# Mutating a nanobody against a RelE family toxin

An aspartate sits beside an isoleucine on a helical stretch of the target, a type II toxin-antitoxin system RelE family toxin from Dyadobacter. The binder was a nanobody, and all structures and effects on binding were computed, not measured.

Target sequence, possibly one domain of the protein: MYKIIIGRSALKELEEVPKVSRLKIISKIDELAIEPRPSGVKKLQSSSNSYRVRVGNYRVIYQIEDLKLIVNIIKVADRKEVYRKR

Starting nanobody: QVQLQESGGGLVQAGGSLRLSCTASGRTLSNFTLGWFRQAPGKEREFVATVFWAVDFTDYADSVKGRFTISRDNAKNTVYLQMNSLKPEDTAVYYCAARDSFAGGRPNSFDYWGQGTQVTVSS

The two are predicted to dock like this:
């Protein structure tokens, strides 16, 4: 089971998200403690341990530290604001 | 199977305080996302507060933020809602709800509900 750490920047982003979406996003983040690589996750080429999941109109970017059993939540952004990857 | 039982409702004057409790039986709540909802007569049930399982985060409806506090005591298998500065608009049946964080349902979908406890705030 992974420990969830929400970065200071991601926490501020969550506070600005509309309530309904915020609840959905945090519920998804809770699930990462059990399964950090859920169905539909995208591994990001920017690093060896960065991932992205979609929650409605939002993206959650995070890193997995398997040896420490840690998931670090890095960014929460509207899909229009998230880097597009080819 | 989880059964939820609310208590602590009642009649209170505006500006007063109440603390609601919700105790579970059947399973421990330690792996559950917990919430409080309310429903006034003739209105749809509305979200009040939630506390999450793995993430250290609580969230509130705008109408109660700063006045209500959700908390959990996993040793007592209980979730609380401390309600301060109560207003007549807070009058409703309050429901405790739980979601098994491991069950994989829809996000923000609560699977278990209590029978509700009436809160009445007089002016």
């Amino acid at each position: 089971m992974y420990k969830i750490i929400i970065g200071r920047s991601a926490l501020k982003e969550l506070e600005e998200v509309p309530k309904v979406s915020r609840l959905k996003i945090i519920s998804k983040i809770d699930e990462l403690a059990i399964e950090p690589r859920p169905s539909g996750v995208k591994k990001l080429q920017s690093s060896s341990n960065s991932y992205r999941v979609r929650v409605g109109n939002y993206r959650v970017i995070y890193q997995i530290e398997d040896l420490k059993l840690i998931v670090n939540i890095i960014k929460v952004a509207d899909r229009k604001e998230v880097y597009r990857k080819r | 199977q989880v059964q939820l039982q609310e208590s602590g409702g009642g009649l209170v004057q505006a500006g007063g305080s109440l603390r609601l409790s919700c105790t579970a039986s059947g399973r421990t709540l330690s792996n559950f996302t917990l919430g409080w909802f309310r429903q006034a007569p003739g209105k749809e049930r509305e979200f009040v507060a939630t506390v999450f399982w793995a993430v250290d985060f609580t969230d509130y409806a705008d109408s109660v933020k700063g006045r209500f506090t959700i908390s959990r005591d996993n040793a007592k298998n209980t979730v609380y809602l401390q309600m301060n500065s109560l207003k007549p608009e807070d009058t409703a049946v309050y429901y405790c709800a739980a979601r098994d964080s491991f069950a994989g349902g829809r996000p923000n979908s609560f699977d278990y509900w209590g029978q509700g406890t009436q809160v009445t705030v007089s002016s």

Numbering runs sequentially along each chain, without an antibody scheme. Mutations always refer to the nanobody, and each mutant was built on and compared with the best design so far, called the incumbent.

## 1. Phe57Tyr/Phe102Gly/Ala103Ser

The starting nanobody could not be placed reliably on the target, so Phe57 in the CDR2 loop and Phe102 and Ala103 in CDR3 had no assignable partners. Computed binding went up, making this mutant the incumbent. Tyr57 lay against target Leu11 and Ile26, Gly102 grazed target Ile34, and Ser103 made no lasting contact. No single mutation could be credited.

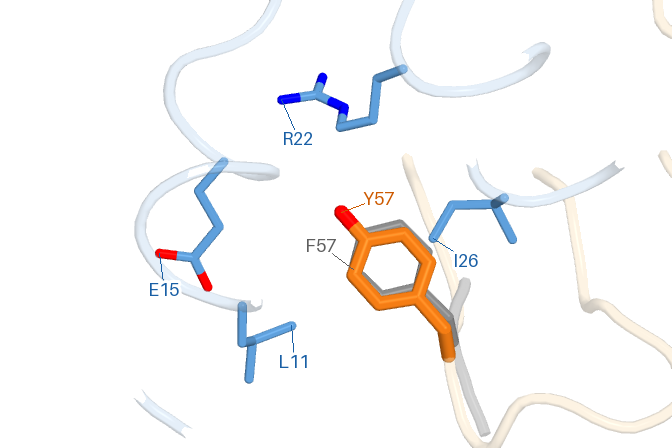
Phe57Tyr, with the old side chain gray, the new one orange, and target Leu11, Glu15, Arg22 and Ile26 blue. These views use one predicted model apiece and draw its polar contacts as dashes; the discussion ignores those that don't recur across predictions.

## 2. Asn31Thr

Asn31, in CDR1, had no regular partner on the target. Threonine was predicted to be helpful and was kept. It only brushed target Met1, while target Asp30 lost a hydrogen bond from Thr33 and packing from Val55, so the contacts did not explain the gain.

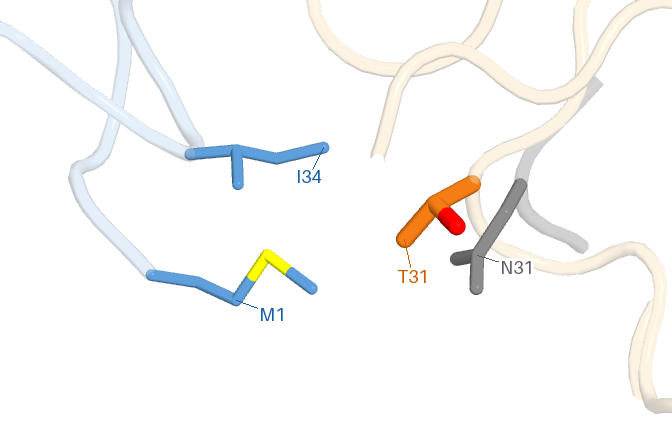
Asn31Thr near target Met1 and Ile34.

## 3. Phe52Asp/Asn108His

Phe52 in CDR2 rested on target Leu23, Ile26, Ser27 and Asp30, and Asn108 in CDR3 on target Lys24. Predicted binding was greatly reduced, and no reliable pose remained. A carboxylate probably suited neither the nonpolar surface nor the neighboring acid, although His108 may have contributed.

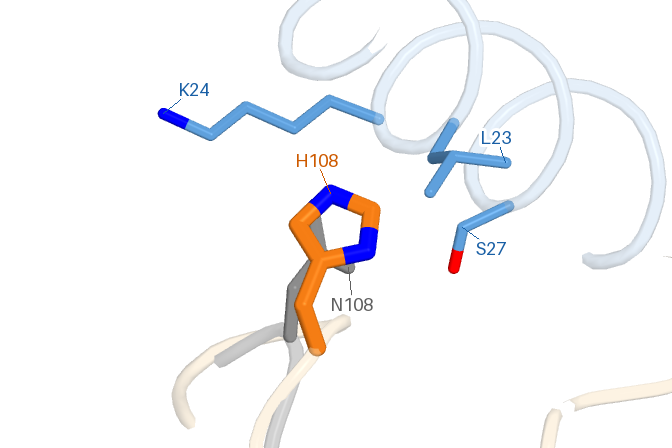
Asn108His, overlaid on the incumbent's pose, with target Leu23, Lys24 and Ser27.

## 4. Gly105Thr

Gly105, in CDR3, made no persistent contact. With threonine there, computed binding went down. Thr105 found no partner either, and three contacts disappeared: Ala54 with target Asp30, Asp59 with target Lys19, and a hydrogen bond from Arg99 to target Ser27. In this background, the mutation may have shifted the loops.

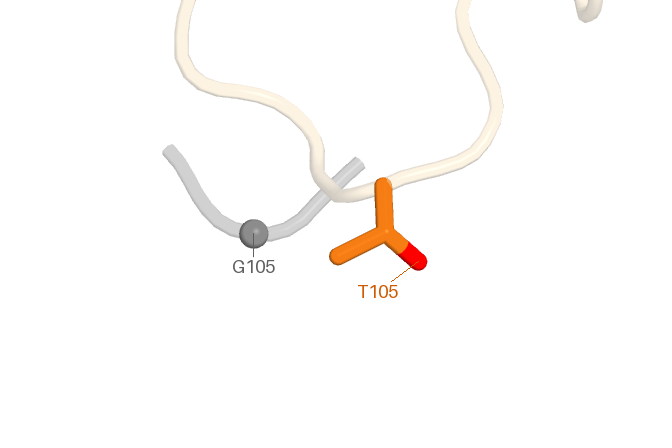
Gly105Thr, with the incumbent overlaid on the mutant's pose and no target residue close enough to draw.

## 5. Thr33Leu/Val55Ala/Ser101Asn

Val55 in CDR2 packed against target Ile6, Ile26 and Ile29, and its backbone hydrogen-bonded to target Asp30. Thr33 in CDR1 grazed that aspartate, and Ser101 in CDR3 grazed target Glu31 and Ile34. The combination was predicted to be harmful. Ala55 kept the backbone bond but packed only on target Ile4, perhaps underfilling the isoleucine cluster. Leu33 had no steady partner, Asn101 remained marginal, and Asp59 stopped packing on target Lys19.

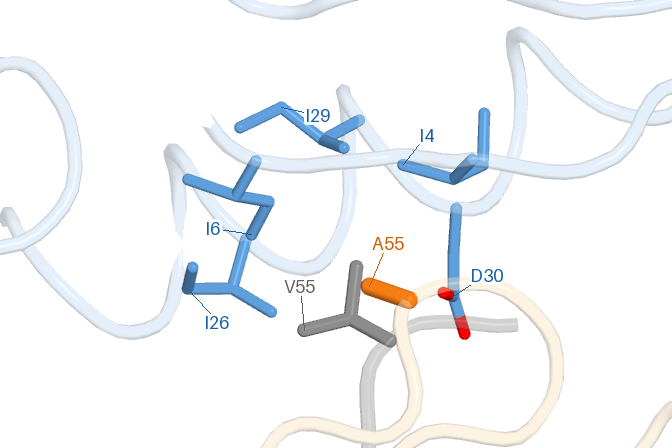
Val55Ala among target Ile4, Ile6, Ile26, Ile29 and Asp30.

## 6. Val55Thr/Asp59Tyr

Val55 again started in the isoleucine cluster, while Asp59, also in CDR2, touched target Leu23 and formed a salt bridge with target Lys19. Predicted binding was improved, and both mutations were carried forward.

Thr55 packed on target Ile4, Ile6 and Ile29 and added a hydrogen bond to target Asp30 alongside the backbone one. Threonine has valine's branched shape but carries a hydroxyl, which plausibly suited this border between nonpolar and acidic surface. Tyr59 packed on target Lys19 and Leu23 without the salt bridge. Tyr57 gained a hydrogen bond to target Glu15, while the Tyr60 backbone lost one to target Lys19.

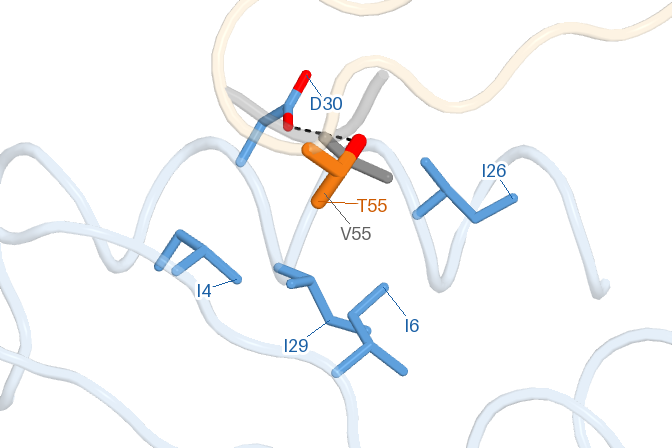
Val55Thr among target Ile4, Ile6, Ile26, Ile29 and Asp30.

## 7. Thr55Ile/Tyr57Phe/Tyr59Asp

Thr55 and Tyr57 hydrogen-bonded to target Asp30 and Glu15, respectively, and Tyr59 covered target Lys19 and Leu23. Computed binding fell sharply. Ile55 and Phe57 still packed well but lacked hydroxyls, and Asp59 traded the ring's packing for a salt bridge with target Arg22. Trp53 also exchanged its backbone bond to target Asp30 for another hydrogen bond. Together, the losses suggested that nonpolar fit alone was insufficient.

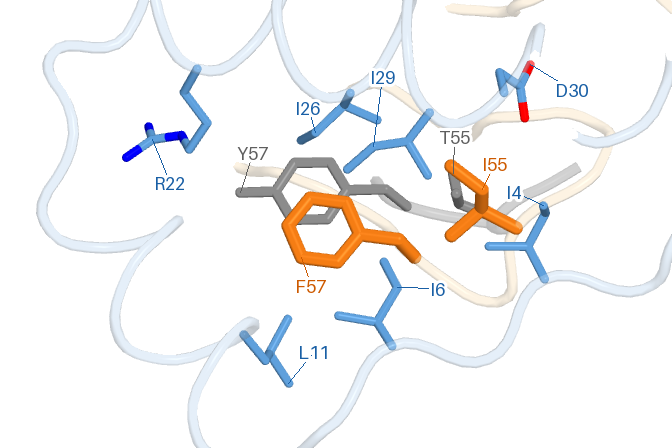
Thr55Ile and Tyr57Phe with target Ile6, Leu11, Ile26, Ile29 and Asp30.

## 8. Thr55Arg/Ser101Arg/Asn108Ser

Thr55 bridged the target's isoleucines and Asp30, whereas Ser101 and Asn108 only skimmed target Ile34 and Leu23, respectively. This set was predicted to be very harmful and left no credible pose. A long, charged arginine may not have fitted at position 55, though that mutation was not isolated.

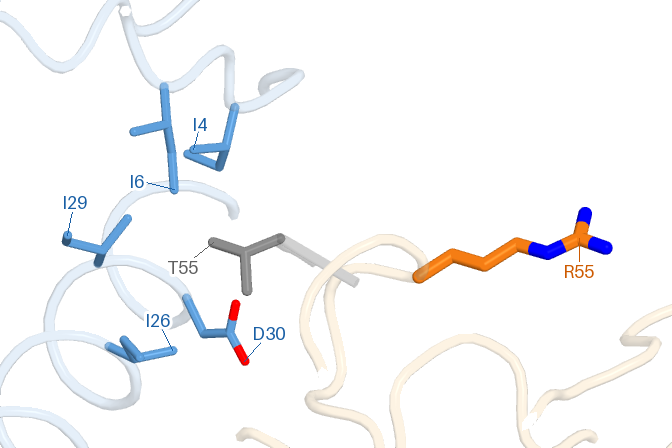
Thr55Arg, overlaid on the incumbent's pose, with target Ile4, Ile6, Ile29 and Asp30.

## 9. Thr33Tyr/Tyr59Leu

Thr33 lay at the fringe of target Asp30, and Tyr59 against target Lys19 and Leu23. Predicted binding was much reduced, and the complex could not be modelled with confidence. Crowding at position 33 or the loss of a flat ring at 59 could have been responsible.

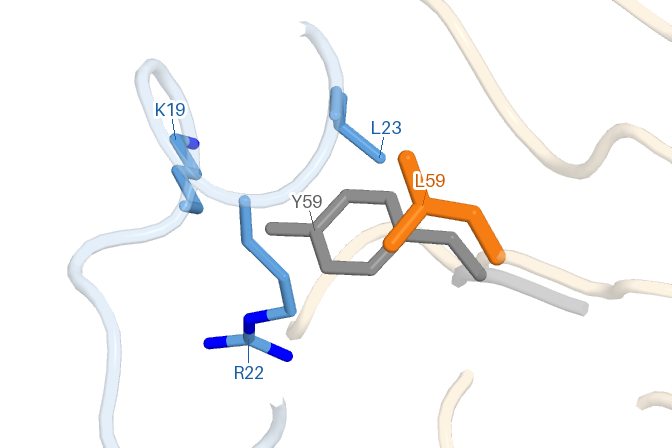
Tyr59Leu, overlaid on the incumbent's pose, with target Lys19, Arg22 and Leu23.

## 10. Asp56Met/Asp100Arg/Gly105Thr

Asp56 in CDR2 and Asp100 and Gly105 in CDR3 all lacked steady target contacts. Computed binding rose substantially, and this mutant became the incumbent.

Thr105 now packed on target Lys19 and hydrogen-bonded to it. The Gly102 backbone bonded to target Ser27, and Tyr57 and Ser103 gained packing on target Leu23. Met56 and Arg100 had no regular partners. Since Gly105Thr alone had lowered predicted binding in mutant 4, its effect apparently depended on context, whether these companions or the mutations retained from mutant 6.

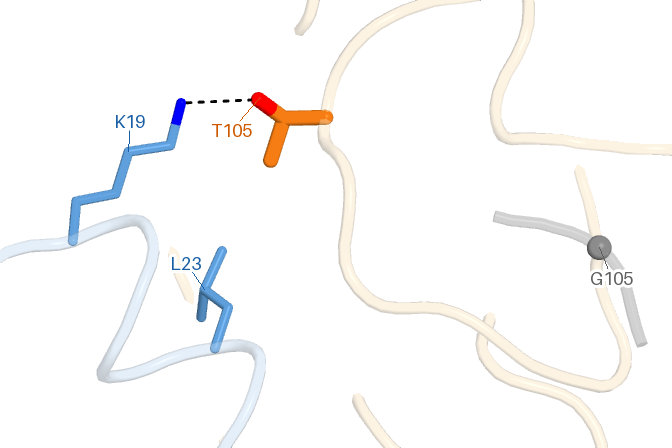
Gly105Thr, with the previous incumbent overlaid on the mutant's pose, near target Lys19 and Leu23.

## 11. Tyr57Arg

Tyr57 now hydrogen-bonded to target Glu15 and Arg22 and packed on both, as well as on target Leu23 and Ile26. Arginine reduced predicted binding. It formed a salt bridge with target Glu15 and touched target Ile6 and Ile26, but gave up Arg22 and Leu23. One charge pair seemingly could not replace a ring and hydroxyl serving several neighbors.

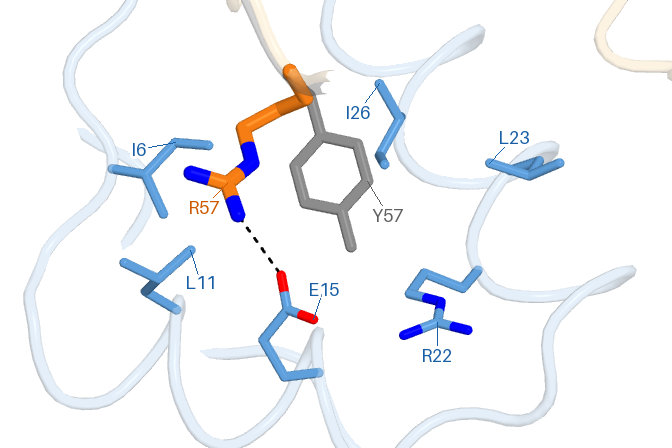
Tyr57Arg with target Ile6, Glu15, Arg22, Leu23 and Ile26.

## 12. Phe52Ile/Tyr57His/Gly102Ile

Phe52 and Tyr57 shared target Leu23 and Ile26, while the Gly102 backbone bonded to target Ser27. Computed binding dropped steeply, with no dependable pose. Reduced aromatic surface and added bulk at position 102 were both plausible causes.

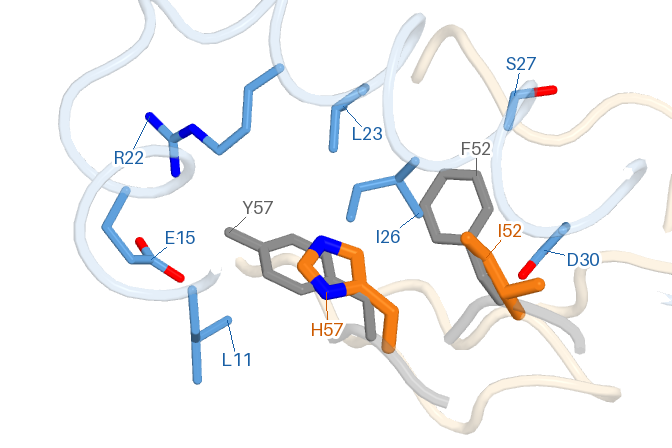
Tyr57His and Phe52Ile, overlaid on the incumbent's pose, with target Glu15, Arg22, Leu23, Ile26 and Asp30.

## 13. Thr55Asp/Gly102Ala/Ser103Val

Thr55 and Gly102 bonded to target Asp30 and Ser27, respectively, and Ser103 lay on target Leu23 and Lys24. The three mutations together were predicted to be severely harmful, leaving the nanobody's placement uncertain. Asp55 may have repelled the target's aspartate, and the larger CDR3 residues may have hindered close approach.

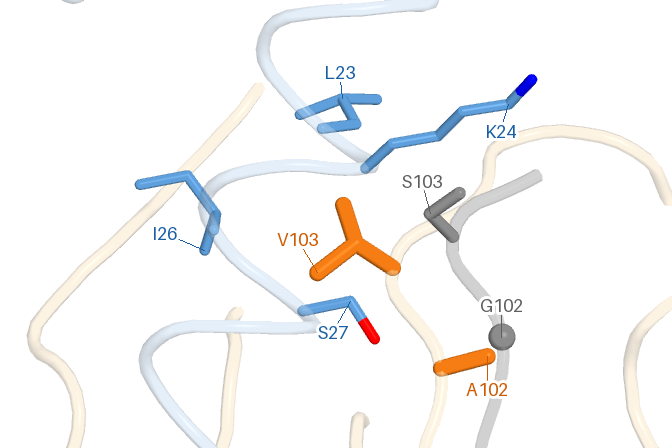
Ser103Val and Gly102Ala, overlaid on the incumbent's pose, with target Leu23, Lys24, Ile26 and Ser27.

## 14. Phe52Asn

Phe52 spanned target Leu23, Ile26, Ser27 and Asp30. This one substitution greatly reduced predicted binding, and no convincing pose emerged. Because asparagine is neutral, the result pointed to loss of the large nonpolar ring as a sufficient cause, even without the charge introduced in mutant 3.

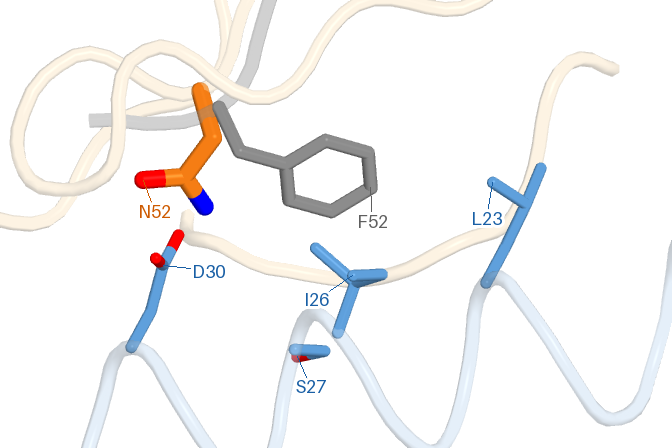
Phe52Asn, overlaid on the incumbent's pose, with target Leu23, Ile26, Ser27 and Asp30.

## 15. Thr33Pro/Tyr59Phe/Gly102His

Thr33 grazed target Asp30, Tyr59 covered target Lys19 and Leu23, and Gly102 bonded to target Ser27. Computed binding went down. Phe59 preserved the ring's packing, but Pro33 and His102 had no stable partners. Thr105 let go of target Lys19 and Tyr57 of target Leu23, although Trp53 gained target Glu31. A displaced CDR3 was one possible explanation.

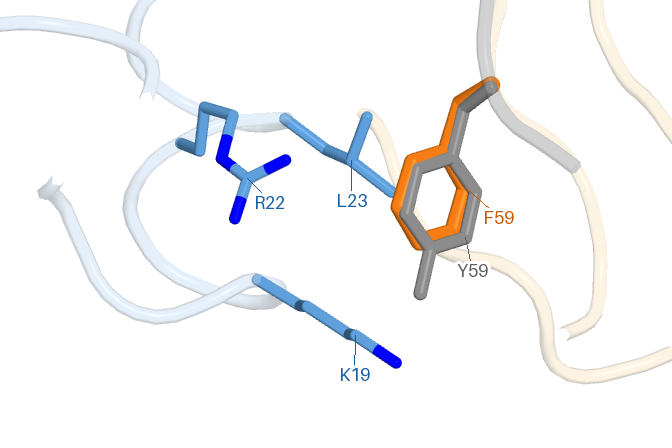
Tyr59Phe with target Lys19, Arg22 and Leu23.

## 16. Tyr59His/Gly102Ile

Tyr59 rested on target Lys19 and Leu23, and the Gly102 backbone met target Ser27. Predicted binding was heavily reduced, and no trustworthy pose was found. Isoleucine may have crowded the target helix, but every replacement of Gly102 had come with other mutations, so its share remained uncertain.

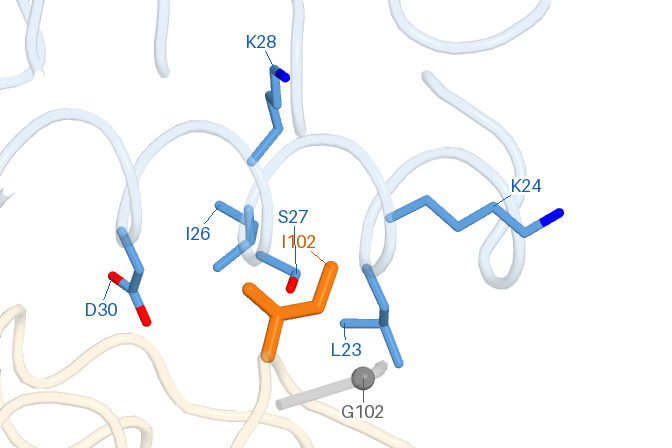
Gly102Ile, overlaid on the incumbent's pose, with target Leu23, Lys24, Ile26, Ser27 and Asp30.

## 17. Phe52Gly

The Phe52 ring lay across the target helix from Leu23 to Asp30. Removing it was predicted to be very harmful. Gly52 scarcely reached target Asp30, and although Thr55 gained packing there, Ser103 lost target Leu23 and Thr105 lost target Lys19. The ring thus appeared to support the CDR3 contacts as well as its own.

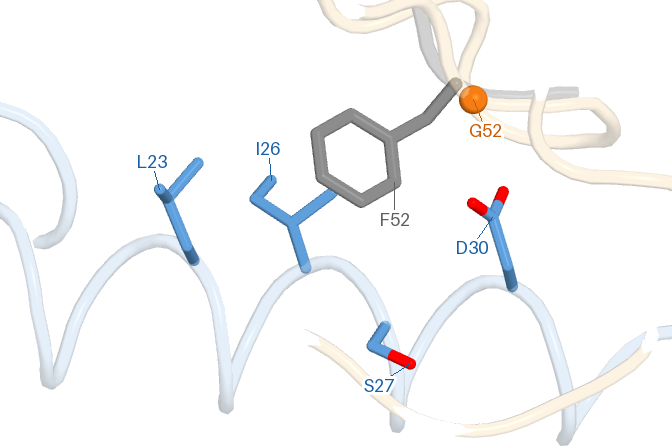
Phe52Gly with target Leu23, Ile26, Ser27 and Asp30.

## What the predictions favored

Mutant 10 was the best design overall, combining the mutations from mutants 1, 2, 6 and 10. It had a confidently modelled interface and far better predicted binding than the starting nanobody.

Final sequence: QVQLQESGGGLVQAGGSLRLSCTASGRTLSTFTLGWFRQAPGKEREFVATVFWATMYTYYADSVKGRFTISRDNAKNTVYLQMNSLKPEDTAVYYCAARRSGSGTRPNSFDYWGQGTQVTVSS

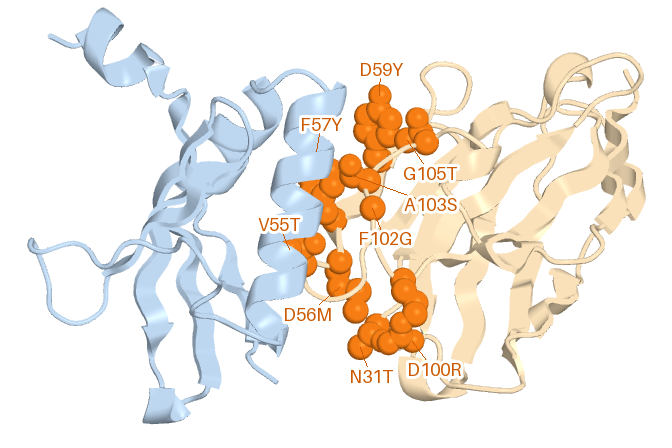
The final complex, with the target pale blue, the nanobody pale orange, and side chains that differ from the start as orange spheres.

The predictions favored aromatic CDR2 residues along the target helix. Single mutations supported phenylalanine at position 52, over target Leu23 and Ile26, and tyrosine at 57, where the hydroxyl could reach target Glu15 and Arg22. Combined mutations suggested a ring at 59, against target Lys19 and Leu23, and threonine at 55, between the target's isoleucines and Asp30. That aspartate also took backbone hydrogen bonds from residues 53 to 55, while Trp53, never mutated, covered target Met1, Ala33 and Ile34.

In CDR3, the favored residues were small: Gly102 at target Ser27, Ser103 at target Leu23 and Lys24 and, in a suitable background, Thr105 at target Lys19. The models argued most clearly against removing the ring at 52 or trading Tyr57 for a salt bridge. More tentatively, they disfavored charge at 55 and any side chain at 102.